# A nanobody interface on a Bacteroidota acylphosphatase

The nanobody covers a set of β-strands and adjoining loops on an acylphosphatase from Bacteroidota, a surface that mixes aromatic, aliphatic and charged side chains.

Target sequence: MKKTISIFVSGKVQGVCYRQSTKSRAIEFGITGFVQNLKNGNVHIIATGTDLQLSQLIEWCRHGPDAAIVQNVEVTEIPLQEFDSFKIIRF

Starting nanobody: EVQLVESGGGVVQPGGSLRLSCAASGFNFSEYMLHWVRQAPGKGPEWVSSIFGDEEITLYADSVKGRFTISRDNSKNTLYLQMNSLRPEDTALYYCARTDDFEAFILGGPRGFDYSSQGTLVTVSS

Here is the predicted structure of the unmutated complex.
Amino acid sequence: MKKTISIFVSGKVQGVCYRQSTKSRAIEFGITGFVQNLKNGNVHIIATGTDLQLSQLIEWCRHGPDAAIVQNVEVTEIPLQEFDSFKIIRF
Amino acid sequence: EVQLVESGGGVVQPGGSLRLSCAASGFNFSEYMLHWVRQAPGKGPEWVSSIFGDEEITLYADSVKGRFTISRDNSKNTLYLQMNSLRPEDTALYYCARTDDFEAFILGGPRGFDYSSQGTLVTVSS
Repeated sequence: MKKTISIFVSGKVQGVCYRQSTKSRAIEFGITGFVQNLKNGNVHIIATGTDLQLSQLIEWCRHGPDAAIVQNVEVTEIPLQEFDSFKIIRF
Repeated sequence: EVQLVESGGGVVQPGGSLRLSCAASGFNFSEYMLHWVRQAPGKGPEWVSSIFGDEEITLYADSVKGRFTISRDNSKNTLYLQMNSLRPEDTALYYCARTDDFEAFILGGPRGFDYSSQGTLVTVSS
């Protein structure tokens, strides 16, 4: 049973390959959705998958790529959305 | 000056269709996420649908999935909402909104909008 979550990641998370690494991990886990940089410095992810798949992504987000310094990961469930891939998008 | 001006509201019978438009000016339209929000009489605002600047990524509330279609034409600075299979429960004041603080929108709902239009009334009744 799939669900959709919104993830906001704060810290030193832009300019450190966070979006590209997120895309790679999402594809590896079988997750669809998107990731983007926000003007406020955060990274935002919308992800659709099973509970197990999403838990794997959330746990990865707490650490991020080596250059990132993650301060907070805020997860909110939103109404189910369907995507055909996982993309890096612009706002 | 940022302006959002909607049109297309009216009275329709159940099962009917309406198309709402929202003309935008005063900002770089393609760089903003845009939304439709509705407010039924005596109720709080309800998010309806959102569309990203690339014209492809759309989000819908469960109550309108399969019946409403959000779209935008960045060359015309115009946002649209095609409403099909309308029900009496869709009766509301509909307005468009934009956000520059997507985090506030996700966490707080309609409070995350920096500009909103005044609204156009849609009444679905026999």

All structures and binding changes are computed from predicted interfaces, not measured. Numbering is sequential along each chain and follows no antibody scheme.

## CDR3 and the CDR2 flank

Step 1 makes Phe102→Gln in the binder's CDR3, where the ring lies against target Leu38, His44 and Phe91. According to the prediction, the variant binds worse than the starting design. It cannot be placed reliably, but a polar amide is probably a poor substitute on this largely nonpolar patch.

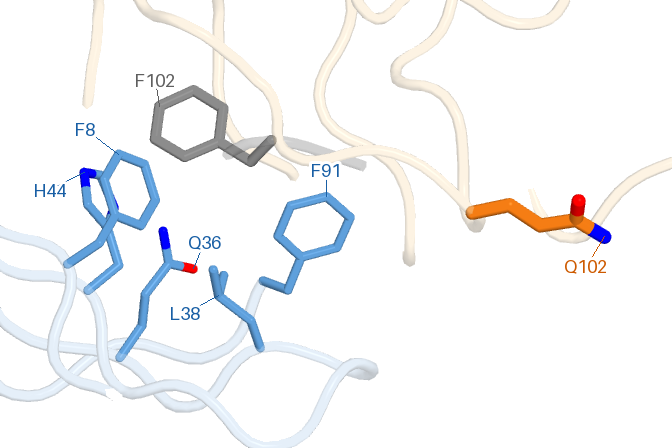
Phe102→Gln overlaid on the earlier pose, with the old side chain gray, the new one orange and target residues, including Leu38, His44 and Phe91, blue. Throughout, dashed lines are the polar contacts of just the one model drawn; only those that persist from model to model count as bonds in the text.

Step 2, Leu59→Tyr, changes a residue on the CDR2 flank that rests on target Gln81. The mutation yields a looser predicted binder than the start. No dependable pose emerges; the larger ring may fit poorly where leucine sits.

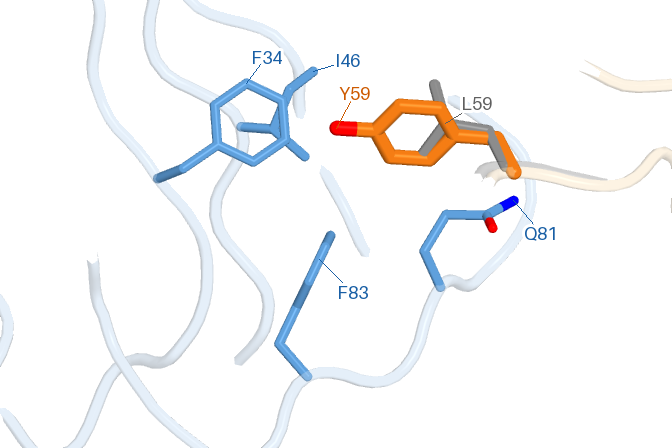
Leu59→Tyr overlaid on the earlier pose, near target Gln81 and Phe83.

Step 3, Gly53→Tyr, adds a side chain at a CDR2 position without lasting target contact. The modelled interaction is neither stronger nor weaker. The tyrosine reaches target Ile89 and Phe91, yet the added contact brings no evident benefit, and glycine stays.

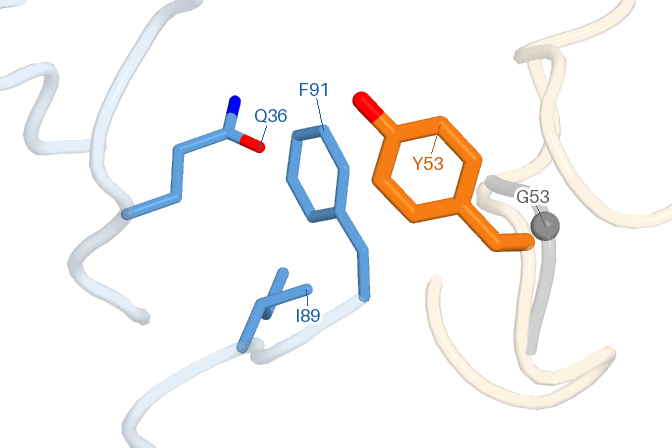
Gly53→Tyr beside target Gln36, Ile89 and Phe91.

Step 4, Glu56→Asp/Leu59→Thr, shortens both the salt-bridge partner of target Lys87 and the side chain on target Gln81. Against the starting design, the pair lowers predicted affinity. The pose is uncertain, and lost reach at either position could be responsible.

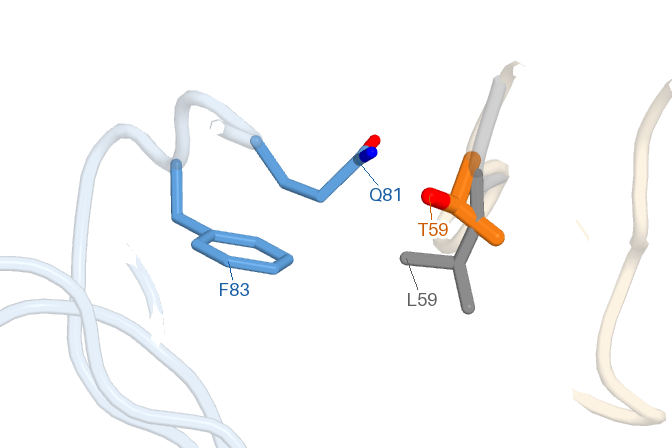
Leu59→Thr overlaid on the earlier pose, near target Gln81 and Phe83.

Step 5 combines Glu31→Met/Phe52→Glu/Thr99→Phe/Ile106→Asn. Binder Glu31 grazes target Phe91, Phe52 covers target Phe34 and Ile89, Ile106 meets target Phe8, and Thr99 has no regular partner. The set is expected to lower affinity, so the starting design stands. New contacts cannot be assigned, though turning two hydrophobic contact residues polar is a plausible cost.

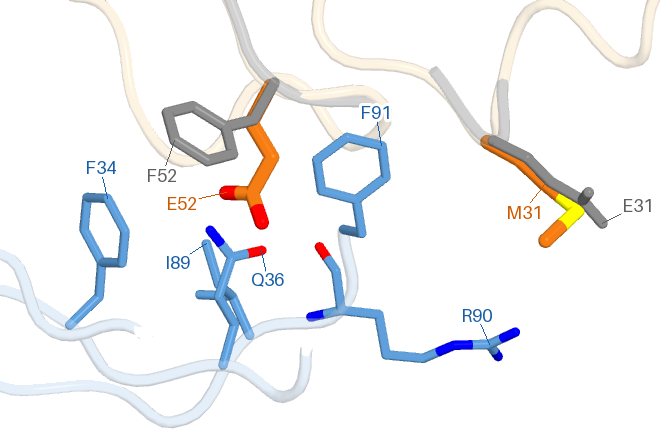
Phe52→Glu/Glu31→Met overlaid on the earlier pose, near target Phe34, Ile89 and Phe91.

## The strands around target Phe8 and Phe34

Step 6, Glu103→Arg, reverses the charge of a CDR3 residue that leans on target Phe8 and hydrogen-bonds to target Asn40 and Asn42. With this mutation the modelled complex strengthens, and the variant becomes the best design so far. Arginine keeps the Phe8 contact and forms a salt bridge with target Glu74, probably because its long chain can lie along a ring while presenting a positive charge. Binder Glu31 and Tyr32 also engage target Lys39, and binder Ile106 moves from target Phe8 to Ile78.

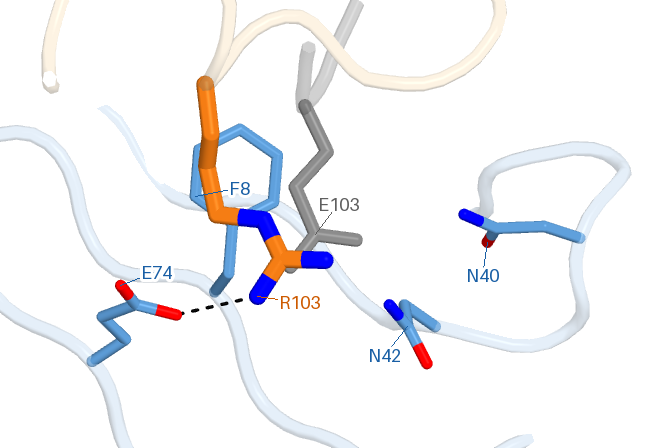
Glu103→Arg among target Phe8, Asn40, Asn42 and Glu74.

Step 7 repeats Phe102→Gln on this background, where the ring touches target Phe8, His44 and Ile46. The variant is predicted to bind far worse than the best design so far. Again its placement is unresolved, and the repeated loss suggests that this position needs a nonpolar side chain.

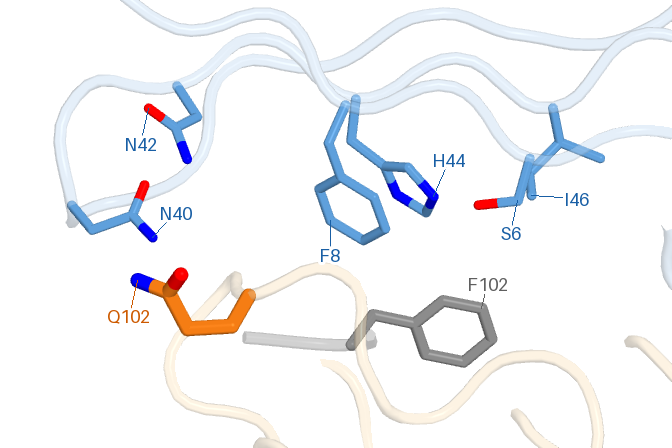
Phe102→Gln overlaid on the earlier pose, near target Phe8, His44 and Ile46.

Step 8 is Phe52→Val/Phe105→Ile. The first ring contacts target Phe34 and Ile89, while the second has no consistent contact. The pair yields a tighter predicted binder and is carried forward. Val52 retains target Phe34, Ile105 remains unengaged, and binder Glu56 regains its salt bridge with target Lys87. A smaller residue at 52 may let CDR2 settle closer, although neither mutation is tested alone.

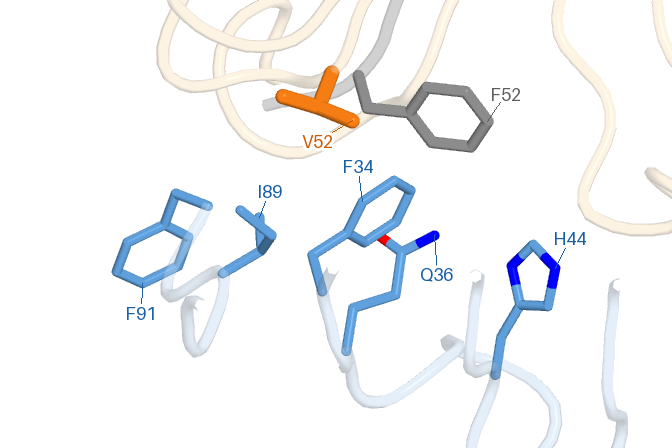
Phe52→Val beside target Phe34 and Ile89.

Step 9 introduces Phe102→Leu/Leu107→Phe/Gly109→Asn/Phe113→Ile. Binder Phe102 sits on target His44 and Ile46, Leu107 brushes target Thr76, and the other two lack persistent contacts. The computed interaction becomes stronger, and all four are kept. Leu102 holds target Ile46, Phe107 spreads over target Thr76 and Ile78, and binder Met33 gains target Phe34; the other two still have no partner. Broader coverage by Phe107 may contribute, but its share cannot be separated.

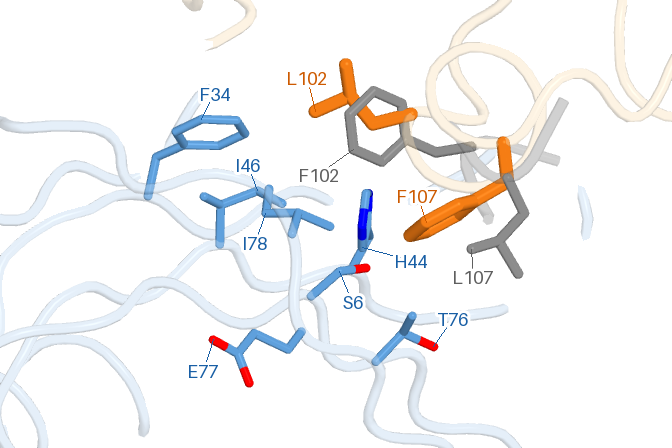
Phe102→Leu/Leu107→Phe against target His44, Ile46, Thr76 and Ile78.

Step 10, Asp100→Glu/Leu102→Phe, alters the salt-bridge partner of target Lys39 and the leucine on target Ile46. Predicted affinity stays about at baseline, and the pair is not adopted. Glu100 lies along target Leu38 and Lys39 and hydrogen-bonds to the latter's backbone, while Phe102 reaches target Phe8, His44, Ile46 and Ile78. Binder Met33 loses target Phe34 and binder Phe107 loses target Ile78, which may offset those gains.

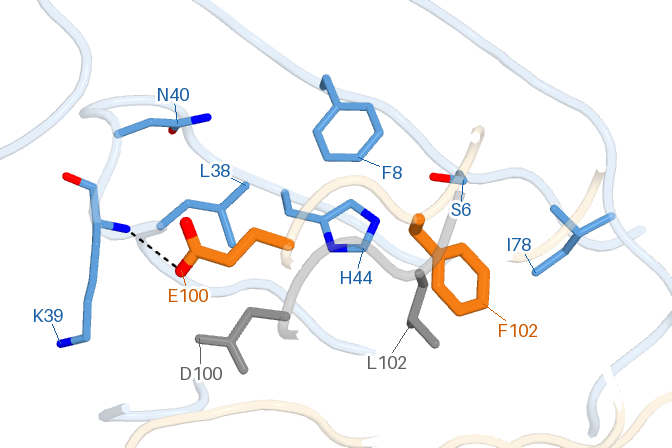
Asp100→Glu/Leu102→Phe near target Phe8, Leu38, Lys39 and His44.

## CDR3 along target Glu74 to Pro79

Step 11, Arg103→Ser/Ile106→Leu, replaces the arginine on target Phe8 and Glu74 and the isoleucine on target Ile78 and Pro79. The pair is expected to lower affinity sharply. Ser103 holds no stable contact and Leu106 only skims target Ile46, while neighbouring contacts rearrange. Losing both the salt bridge and the nonpolar packing is the likely cause, in unknown proportions.

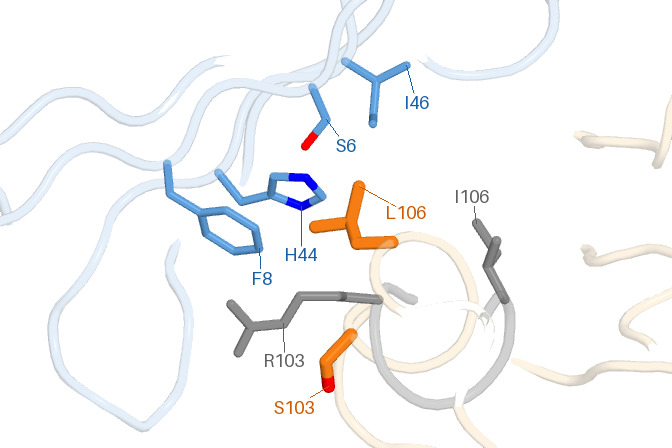
Arg103→Ser/Ile106→Leu near target Phe8, His44 and Ile46, with the earlier binder overlaid on the new pose.

Step 12 makes Leu59→Tyr/Asp101→Val/Ile106→Arg/Phe107→Lys. Binder Leu59 touches target Gln81, Asp101 just reaches target Phe8, and Ile106 and Phe107 together cover target Thr76, Ile78 and Pro79. Owing to these mutations, the modelled complex weakens greatly. No trustworthy pose results. Two positive charges probably suit the patch around target Ile78 poorly, and Tyr59 is already unfavorable alone in step 2.

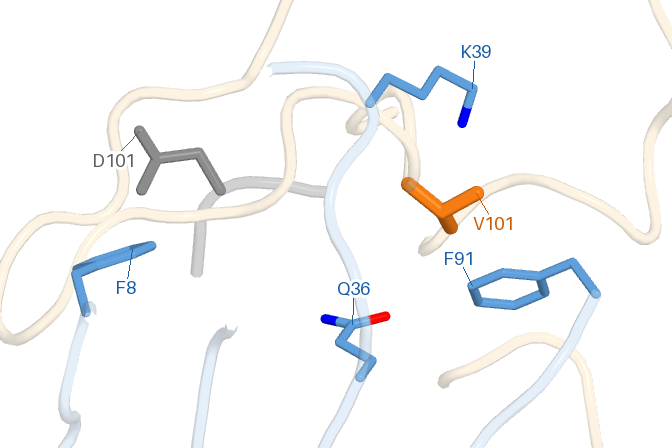
Asp101→Val overlaid on the earlier pose, near target Phe8 and Lys39.

Step 13 tests Ile106→Tyr alone, at the contact with target Ile78 and Pro79. According to the prediction, this variant binds far worse than the best design so far. Tyrosine keeps only Ile78, while binder Leu102 loses target Ile46 and binder Met33 loses target Phe34. The bulky ring may shift the nanobody enough to disturb packing elsewhere.

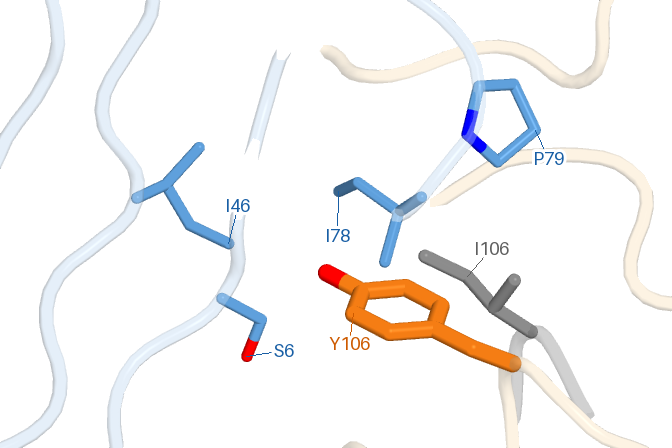
Ile106→Tyr beside target Ile46, Ile78 and Pro79.

## From target Phe34 to the Lys39 loop

Step 14, Val52→Leu, enlarges a CDR2 residue that now rests on target Ile89. It yields a looser binder in the model. Leucine contacts target Phe34 instead, and binder Met33 loses that ring, suggesting that the two side chains compete for space.

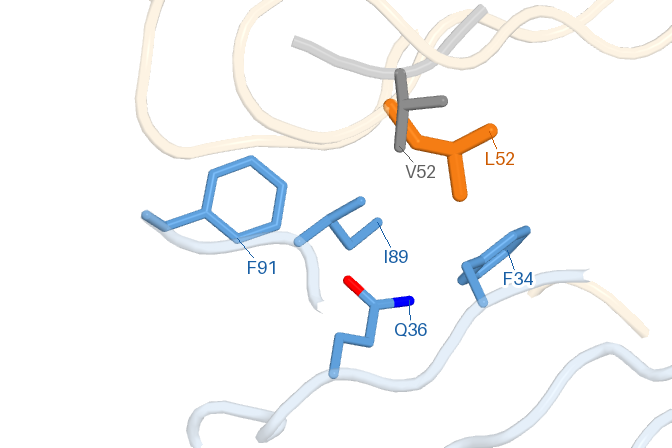
Val52→Leu beside target Phe34 and Ile89.

Step 15, Ala104→Lys, changes a CDR3 position with no sustained target contact. The predicted interaction is essentially unchanged, and alanine is retained. Lysine finds no partner either and probably faces solvent.

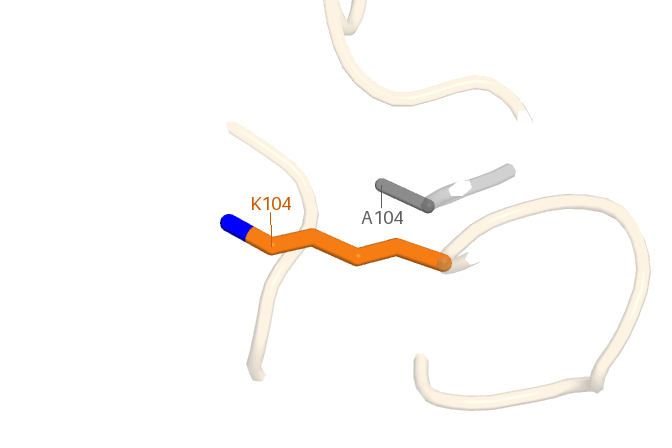
Ala104→Lys, with no target residue near enough to draw.

Step 16, Leu59→Asn/Leu102→Arg, replaces the leucines on target Gln81 and Ile46. With the best design so far as the baseline, computed affinity falls steeply. The binding geometry is undetermined. A charge at 102 would plausibly be costly, as the glutamine results suggest, but Asn59 may also contribute.

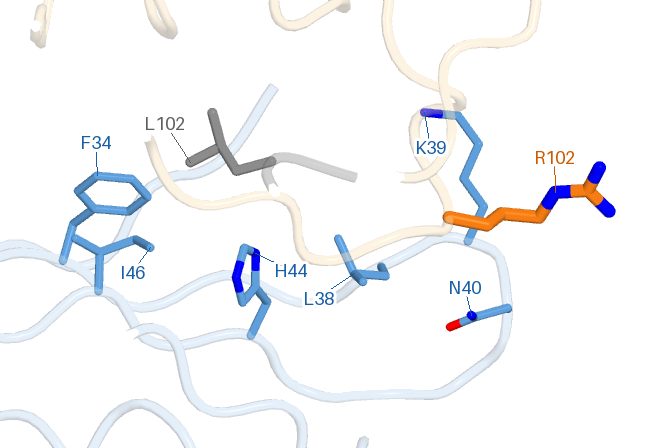
Leu102→Arg overlaid on the earlier pose, near target Leu38, His44 and Ile46.

Step 17 applies Asp100→Glu alone, lengthening the salt-bridge partner of target Lys39. The mutation is expected to raise affinity and is kept. In place of the salt bridge, Glu100 lies against target Leu38 and Lys39 and hydrogen-bonds to the Lys39 backbone, a fit the extra methylene probably allows. Binder Gly53 gains a backbone hydrogen bond with target Phe91, while binder Ile57 leaves target Ile89. Comparison with step 10 suggests that Phe102 cancels this benefit, favoring leucine in this background.

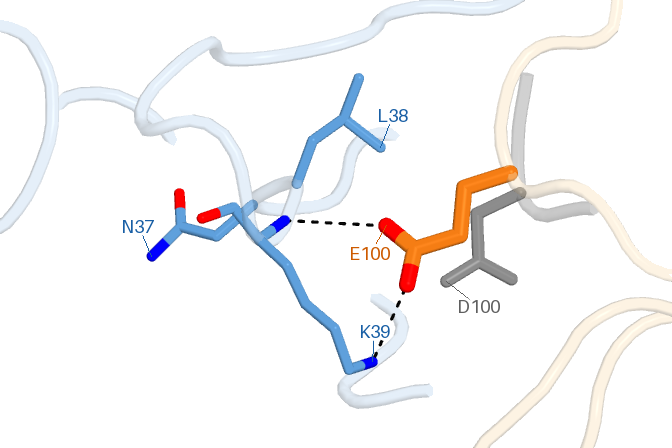
Asp100→Glu beside target Asn37, Leu38 and Lys39.

## The interface as a whole

The best design overall carries Phe52→Val/Asp100→Glu/Phe102→Leu/Glu103→Arg/Phe105→Ile/Leu107→Phe/Gly109→Asn/Phe113→Ile. It is predicted to bind far better than the start, and its interface is modelled with confidence.

Final nanobody: EVQLVESGGGVVQPGGSLRLSCAASGFNFSEYMLHWVRQAPGKGPEWVSSIVGDEEITLYADSVKGRFTISRDNSKNTLYLQMNSLRPEDTALYYCARTEDLRAIIFGNPRGIDYSSQGTLVTVSS

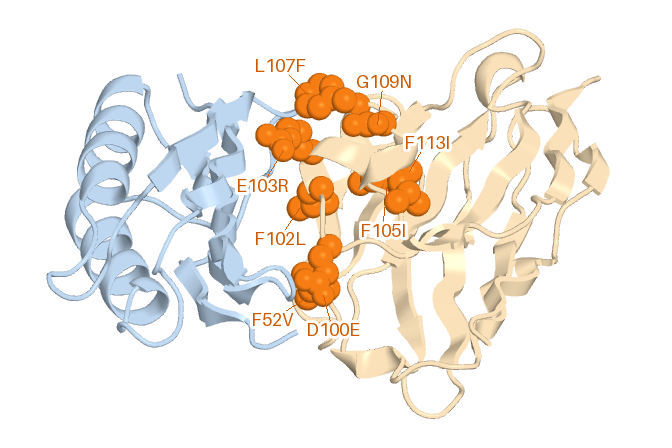
The final complex, with the target pale blue, the binder pale orange and side chains that differ from the start as orange spheres.

The predictions favor a CDR3 with nonpolar contacts of well-matched size: leucine at 102 on target His44 and Ile46, and isoleucine at 106 on target Ile78 and Pro79. Phenylalanine at 107 extends this cover over target Thr76 and Ile78, though its support comes only from a combined change. Two long charged residues are each supported by a single mutation: Arg103, spanning target Phe8 and Glu74, and Glu100, reaching the backbone of target Lys39.

On the CDR2 side, the favored arrangement has a compact valine at 52 near target Ile89, apparently leaving target Phe34 accessible to binder Met33. It retains Leu59 on target Gln81 and Glu56 paired with target Lys87.

The predictions disfavor glutamine at binder position 102, tyrosine at 59 or 106, and leucine at 52, along with combinations that make the hydrophobic contact residues polar or charged. Extra bulk at 53 and a positive charge at 104 offer no predicted gain.